Interviewer: The target is a cold-shock protein from Bacteroidota, possibly just one domain of it: MSPENIPLGIPKLENLPVDPIRSGTVTFFNESKGYGFIRDAQTQESLFVHVNGIAEQIKEGNTVTFQVEKGAKGLNAVKVKRLAK

The starting binder is a nanobody, numbered sequentially rather than by an antibody scheme: EVQLVESGGGLVQAGDSLRLSCTASGRTISDLFVAWFRQAPGKEREFVSVIFWEEGYTDYADSVRGRFSISADSAKNTVYLQMNSLKPEDTAVYYCAVVSADDMPHPNNEDDYHHWGQGTQVTVSS

Predicted structure:
Amino acid sequence: MSPENIPLGIPKLENLPVDPIRSGTVTFFNESKGYGFIRDAQTQESLFVHVNGIAEQIKEGNTVTFQVEKGAKGLNAVKVKRLAK
Amino acid sequence: EVQLVESGGGLVQAGDSLRLSCTASGRTISDLFVAWFRQAPGKEREFVSVIFWEEGYTDYADSVRGRFSISADSAKNTVYLQMNSLKPEDTAVYYCAVVSADDMPHPNNEDDYHHWGQGTQVTVSS
Repeated sequence: MSPENIPLGIPKLENLPVDPIRSGTVTFFNESKGYGFIRDAQTQESLFVHVNGIAEQIKEGNTVTFQVEKGAKGLNAVKVKRLAK
Repeated sequence: EVQLVESGGGLVQAGDSLRLSCTASGRTISDLFVAWFRQAPGKEREFVSVIFWEEGYTDYADSVRGRFSISADSAKNTVYLQMNSLKPEDTAVYYCAVVSADDMPHPNNEDDYHHWGQGTQVTVSS
């Protein structure tokens, strides 16, 4: 018999929830064309955002929260909300 | 209809600088995303930098951020890539590409670009 090392309570799964809420900075937004880009604060990736995915008006420099969806042309930000400013 | 001509490539030593030019004809660059991509031998083509002059937007790949600077001269319909502190790893054929801002591109994604130049070779020796 051997003692079990049970520091484990919680299994380490790749299935742990990915944080669905991301944050980032608006790097480009053109109201007349209806789209822009957000730089993800954690990954530093640039994500496309269409005006239809934005709950509040945004402009370059705003800090926002958003969720990521994969679109036909790459990663899109959706459910974009201004966090401050 | 759009023609793109790159120039300014060459053979240099590590630590040197070069400036690449991309001159467009047939269409103004003011409402275009103009990007540089590069392809080293045996590797996939990768994004380097992009400018959208009308809005002052620029972006860079992490591997070149701080060393490369992109700019535009709209009167000459030309985009420049200033490449400083060159490394042997920067050796590649550099391509200029454009896409209309009306096409709502992901500007770092080569698949969204519709017109490409023929490329200019940059070789950095140690």

Where does it sit?

Designer: On target strands bearing the aromatic Phe28, Tyr35, Phe37 and Phe48, with positively charged Lys33, Arg39 and Lys73 nearby. All structures and binding effects here are computed, not measured.

Interviewer: Binder Glu55, in CDR2, touches target Phe28 and hydrogen-bonds to Asn30, while Pro107, in CDR3, meets target Phe37. Is E55D/P107L predicted to strengthen or weaken binding?

Designer: Predicted to strengthen it, so this becomes the current lead. Both positions keep their aromatic partners, though the Asn30 bond goes, as does a salt bridge from binder Asp102 to target Lys33. Leucine may cover Phe37 better, but neither mutation can take sole credit.

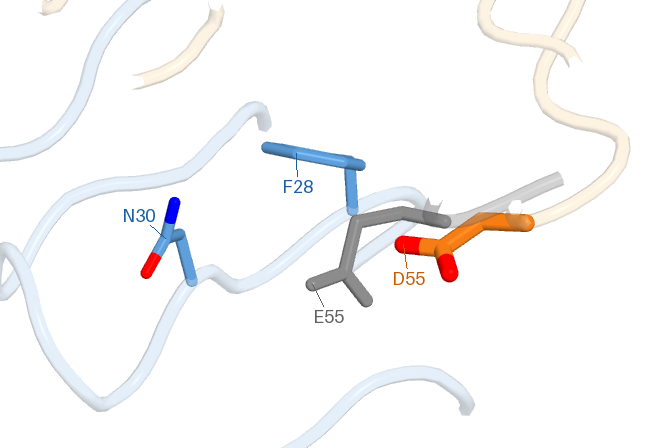
E55D beside target Phe28 and Asn30, with the old side chain gray, the new one orange and target residues blue. Here and below, any dashes link polar atoms that lie close in one sampled model; the text follows the consensus of the predictions, so the two can differ.

Interviewer: His106, in CDR3, lies against target Phe48, Lys73 and Gly74 and hydrogen-bonds to Asn76. Tell me plainly whether H106Y helps or harms.

Designer: Neither, really, by prediction, so histidine stays. Tyrosine keeps those contacts, suggesting that either polar ring can serve.

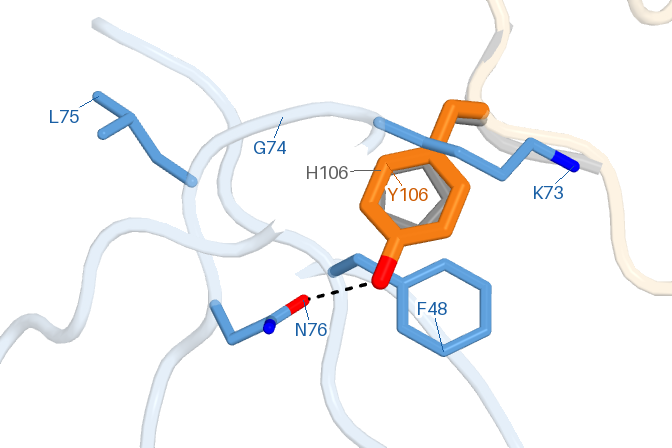
H106Y among target Phe48, Lys73, Gly74 and Asn76.

Interviewer: Asp102, in CDR3, only grazes target Lys33. Should I expect D102Q to leave binding intact, or change it?

Designer: Expect a change for the worse. Glutamine rests against Lys33, but that may not repay the loss of a negative charge near the lysine.

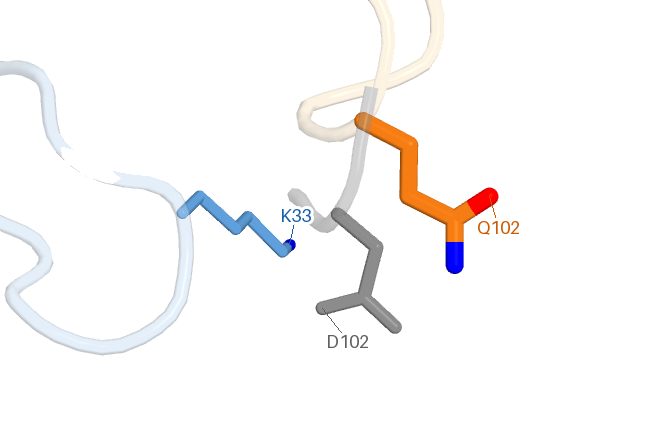
D102Q beside target Lys33.

Interviewer: Tyr57, in CDR2, sits against target Thr27 and Phe28. Quick check on Y57N: gain, loss, or wash?

Designer: A large predicted loss, with no reliable placement of the binder. Small, polar asparagine probably cannot replace the ring's broad packing surface.

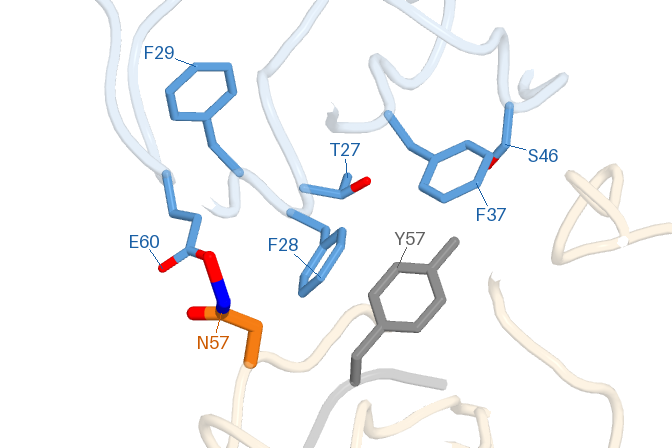
Y57N near target Thr27, Phe28 and Phe37.

Interviewer: Trp53, in CDR2, has no consistent target contact, and Asp112, in CDR3, forms a salt bridge with target Lys73. Should W53L/D112S bind worse than the current lead?

Designer: No, it is predicted to bind better, and both mutations carry forward. Neither new residue holds a steady contact and the bridge is gone, so the contacts don't explain the gain.

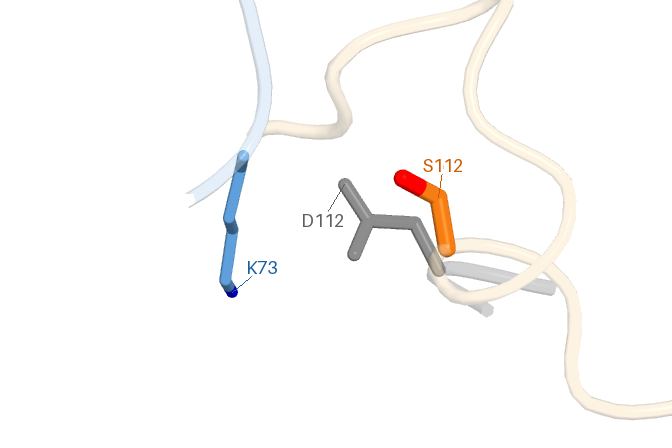
D112S near target Lys73.

Interviewer: In CDR3, Met104 touches target Lys33, Tyr35 and Phe48, and binder Leu107 touches Phe37. Is M104S/L107I predicted to strengthen or weaken binding?

Designer: Predicted to weaken it. Serine still meets Tyr35 and Phe48, and isoleucine meets Phe37. Serine's smaller nonpolar surface could be the cost, but so could isoleucine's different branching.

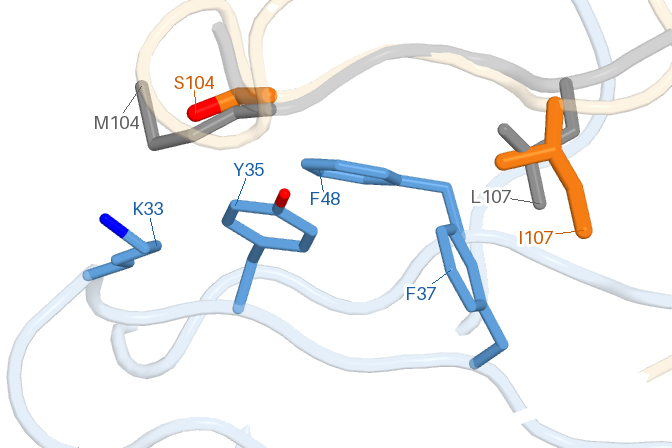
M104S/L107I against target Lys33, Tyr35, Phe37 and Phe48.

Interviewer: Binder Asp102 now rests against target Lys33. Does D102Y help or harm?

Designer: It harms predicted binding badly, leaving no dependable pose. Like glutamine, tyrosine removes the charge, and its bulk may add crowding.

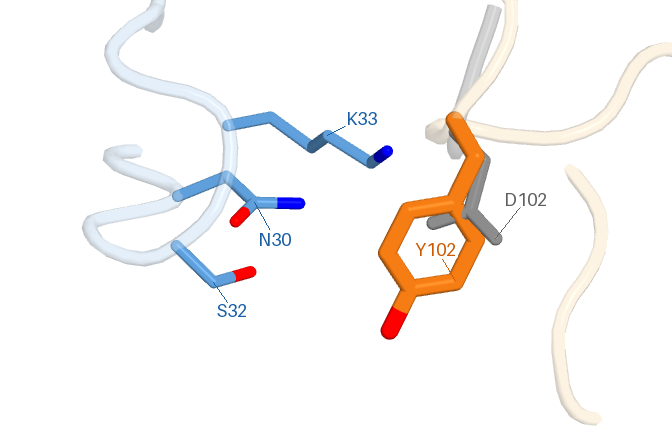
D102Y laid onto the earlier pose, near target Asn30, Ser32 and Lys33.

Interviewer: His114, in CDR3, makes no lasting target contact. Should I expect H114D to leave binding intact?

Designer: No, the prediction changes for the worse. Aspartate makes no lasting contact either, so the interface offers no explanation.

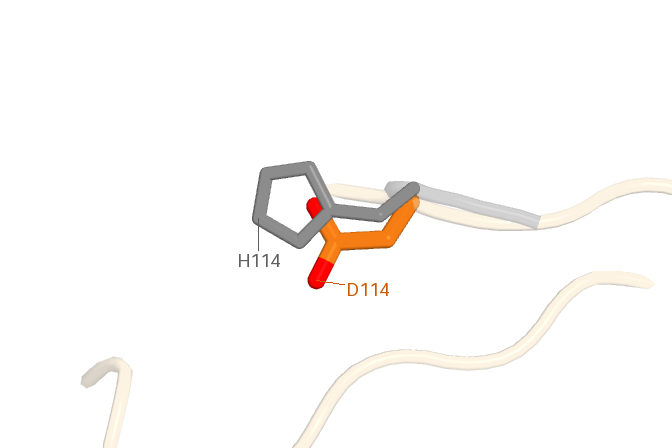
H114D, with no target residue close enough to draw.

Interviewer: Phe52, in CDR2, leans on target Phe28. Is F52N a gain, a loss, or a wash?

Designer: A computed loss. Asparagine has no steady hold on the target, which suggests the contact between the rings is useful.

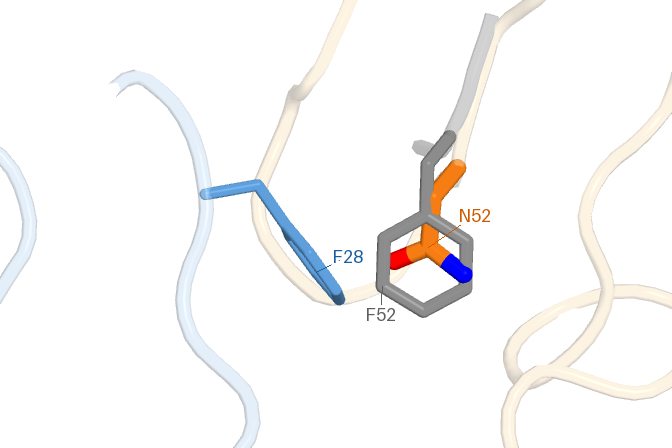
F52N beside target Phe28.

Interviewer: Binder Asp55 touches target Phe28, near the like-charged Glu60, and binder Tyr57 spans target Thr27, Phe28 and Phe37. Should the D55N/Y57N candidate bind worse than the current lead?

Designer: Yes, far worse in the prediction, with no trustworthy pose. Y57N does similar damage alone, so any benefit from removing the charge repulsion could be hidden.

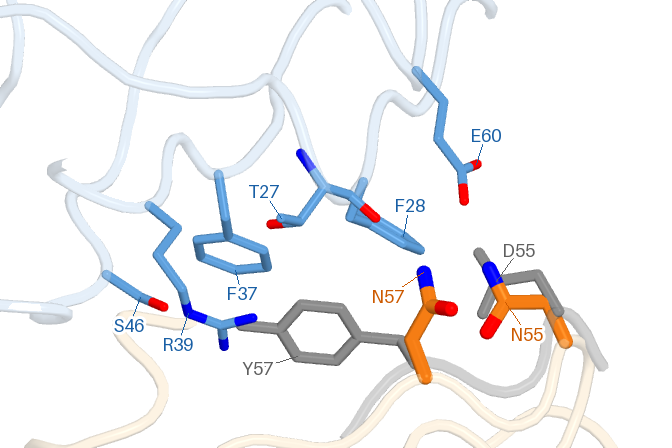
D55N/Y57N laid onto the earlier pose, near target Thr27, Phe28, Phe37 and Glu60.

Interviewer: Pro105, in CDR3, lies against target Tyr35. Is P105L predicted to strengthen or weaken binding?

Designer: Predicted to weaken it greatly, and the binder's placement becomes uncertain. Proline restricts the backbone, so it may hold a loop shape that leucine cannot.

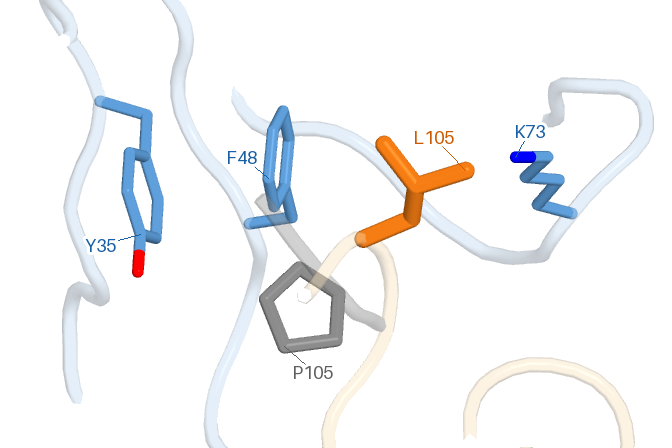
P105L laid onto the earlier pose, near target Tyr35, Phe48 and Lys73.

Interviewer: Y57A/D102E replaces the binder's tyrosine on target Thr27, Phe28 and Phe37, and its aspartate on Lys33. Plainly, does it help or harm?

Designer: It harms modelled binding severely, and no convincing pose emerges. Glutamate keeps the charge, so I suspect the missing ring, though this pair cannot separate the two effects.

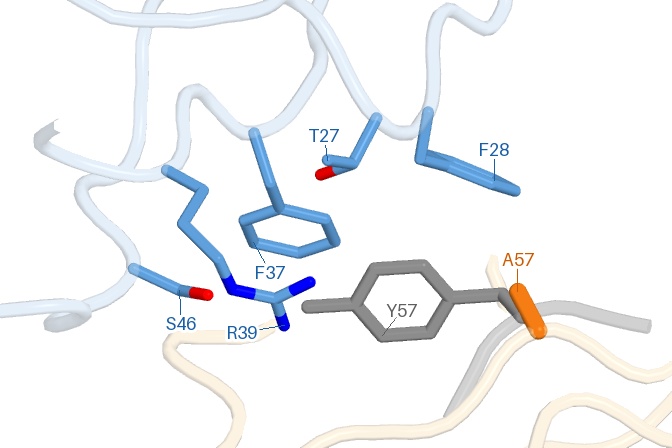
Y57A laid onto the earlier pose, near target Thr27, Phe28 and Phe37.

Interviewer: Y57R/M104L changes that same tyrosine, plus the binder's methionine on target Lys33, Tyr35 and Phe48. Should I expect binding to change?

Designer: Expect it to become much worse. The new contacts can't be read reliably. Leucine stays hydrophobic, whereas arginine brings charge to an aromatic patch, but either could contribute.

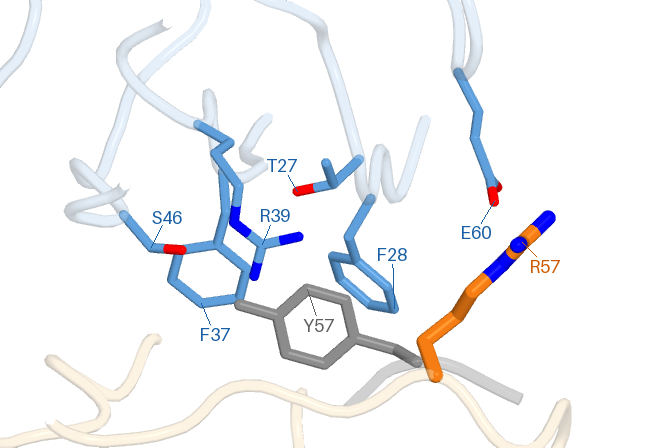
Y57R laid onto the earlier pose, near target Phe28, Phe37 and Arg39.

Interviewer: Phe33, in CDR1, touches target Phe28 and Phe37, and binder Asp55 sits on Phe28 near target Glu60. F33Y/D55P: gain, loss, or wash?

Designer: A predicted loss. Tyrosine keeps Phe37 and trades Phe28 for packing and a hydrogen bond with target Tyr35, while proline keeps Phe28. The hydroxyl may shift the packing, or proline may strain CDR2.

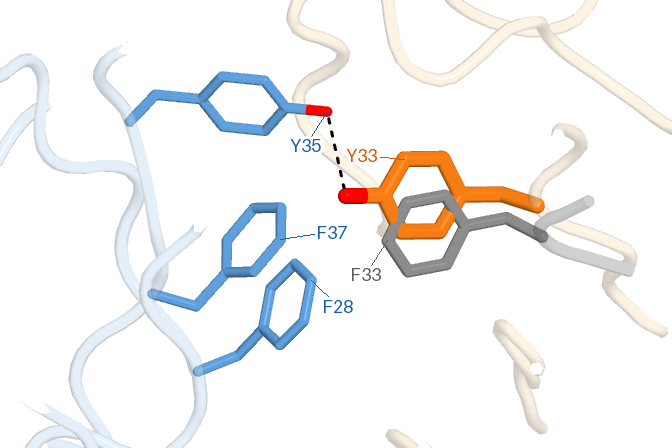
F33Y among target Phe28, Tyr35 and Phe37.

Interviewer: Take Y57R alone, replacing the binder's ring on target Thr27, Phe28 and Phe37. Should it bind worse than the current lead?

Designer: Yes, it is computed to be far worse, with no settled pose. Arginine is large, so size alone seems insufficient. This patch probably favors an uncharged aromatic face.

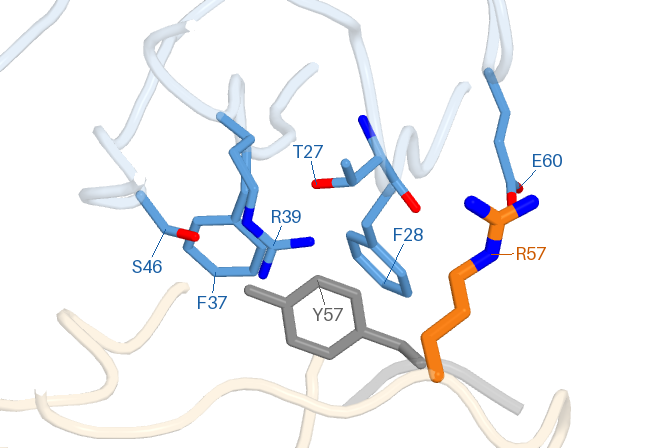
Y57R laid onto the earlier pose, near target Thr27, Phe28 and Phe37.

Interviewer: Binder Phe33 still touches target Phe28 and Phe37. Is F33N predicted to strengthen or weaken binding?

Designer: Predicted to strengthen it, making this the current lead. Asparagine only brushes target Tyr35, but binder Phe52 now reaches Tyr35 and Phe37, and binder Glu54 forms a salt bridge with target Lys33. A smaller residue may let CDR2 settle closer.

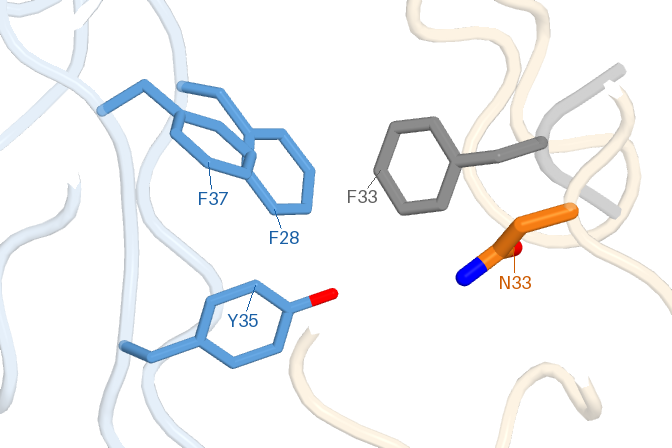
F33N among target Phe28, Tyr35 and Phe37.

Interviewer: P105Y replaces the binder's proline on target Tyr35. Tell me whether it helps or harms.

Designer: It harms predicted binding greatly. Tyrosine lies against target Phe48 and Lys73 instead, while binder Phe52 loses Tyr35 and binder Tyr57 loses Phe37. As with leucine, an altered loop shape may disturb the wider fit.

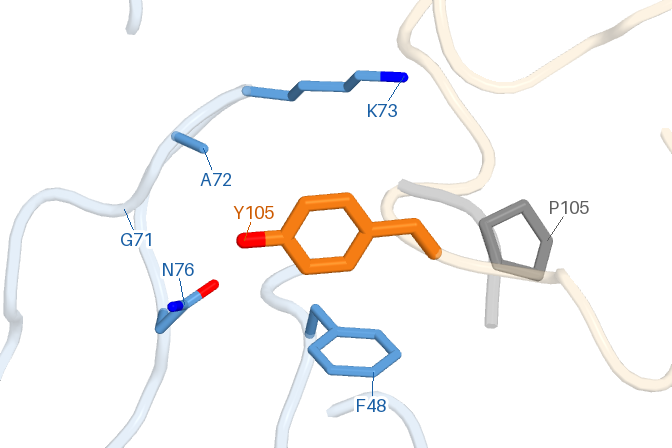
P105Y near target Phe48 and Lys73, with the old binder laid onto the new pose.

Interviewer: Glu54, in CDR2, pairs with target Lys33, and binder Leu107 covers target Phe37. Should I expect E54Q/L107R to leave binding intact?

Designer: No, expect a change for the worse. Glutamine hardly reaches Lys33, and arginine keeps Phe37 but sits near target Arg39. The lost salt bridge and the new repulsion are both plausible causes.

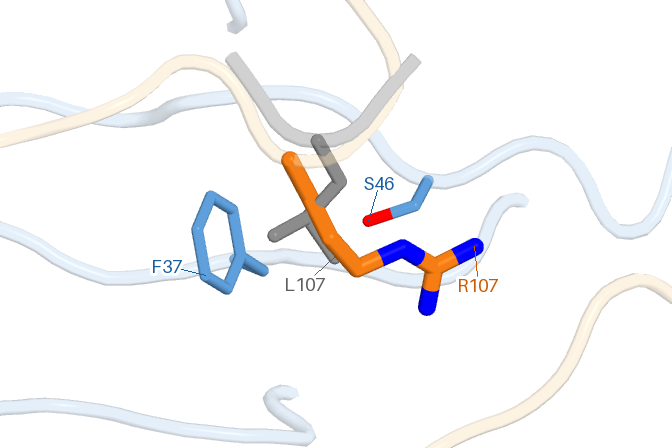
L107R beside target Phe37 and Ser46.

Interviewer: Which candidate comes out best overall?

Designer: The one carrying F33N/W53L/E55D/P107L/D112S: EVQLVESGGGLVQAGDSLRLSCTASGRTISDLNVAWFRQAPGKEREFVSVIFLEDGYTDYADSVRGRFSISADSAKNTVYLQMNSLKPEDTAVYYCAVVSADDMPHLNNEDSYHHWGQGTQVTVSS

It is predicted to bind far better than the start, with moderate confidence in the modelled interface.

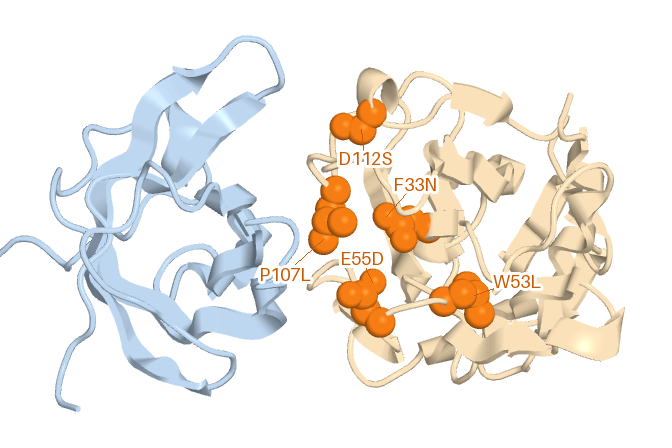
The final complex, with the target pale blue, the binder pale orange and side chains that differ from the start as orange spheres.

Interviewer: So what does this target want from a binder?

Designer: The predictions favor covering its aromatic strands with rings and nonpolar side chains. In CDR2, that means Tyr57 and Phe52 over target Phe28 and Phe37. In CDR3, it means Pro105 against target Tyr35 and a polar ring at 106, with hydrophobic Met104 and Leu107 supported only by paired mutations. At binder position 33, small asparagine is preferred to phenylalanine.

Around that core, the predictions favor acidic side chains near the target's positive charges: binder Glu54 and Asp102 toward Lys33, and binder Asp59, never varied, toward Arg39. They argue against removing the rings at binder positions 52 and 57, replacing Pro105, putting a larger neutral residue at 102 or aspartate at 114 and, more tentatively, adding positive charge beside target Arg39.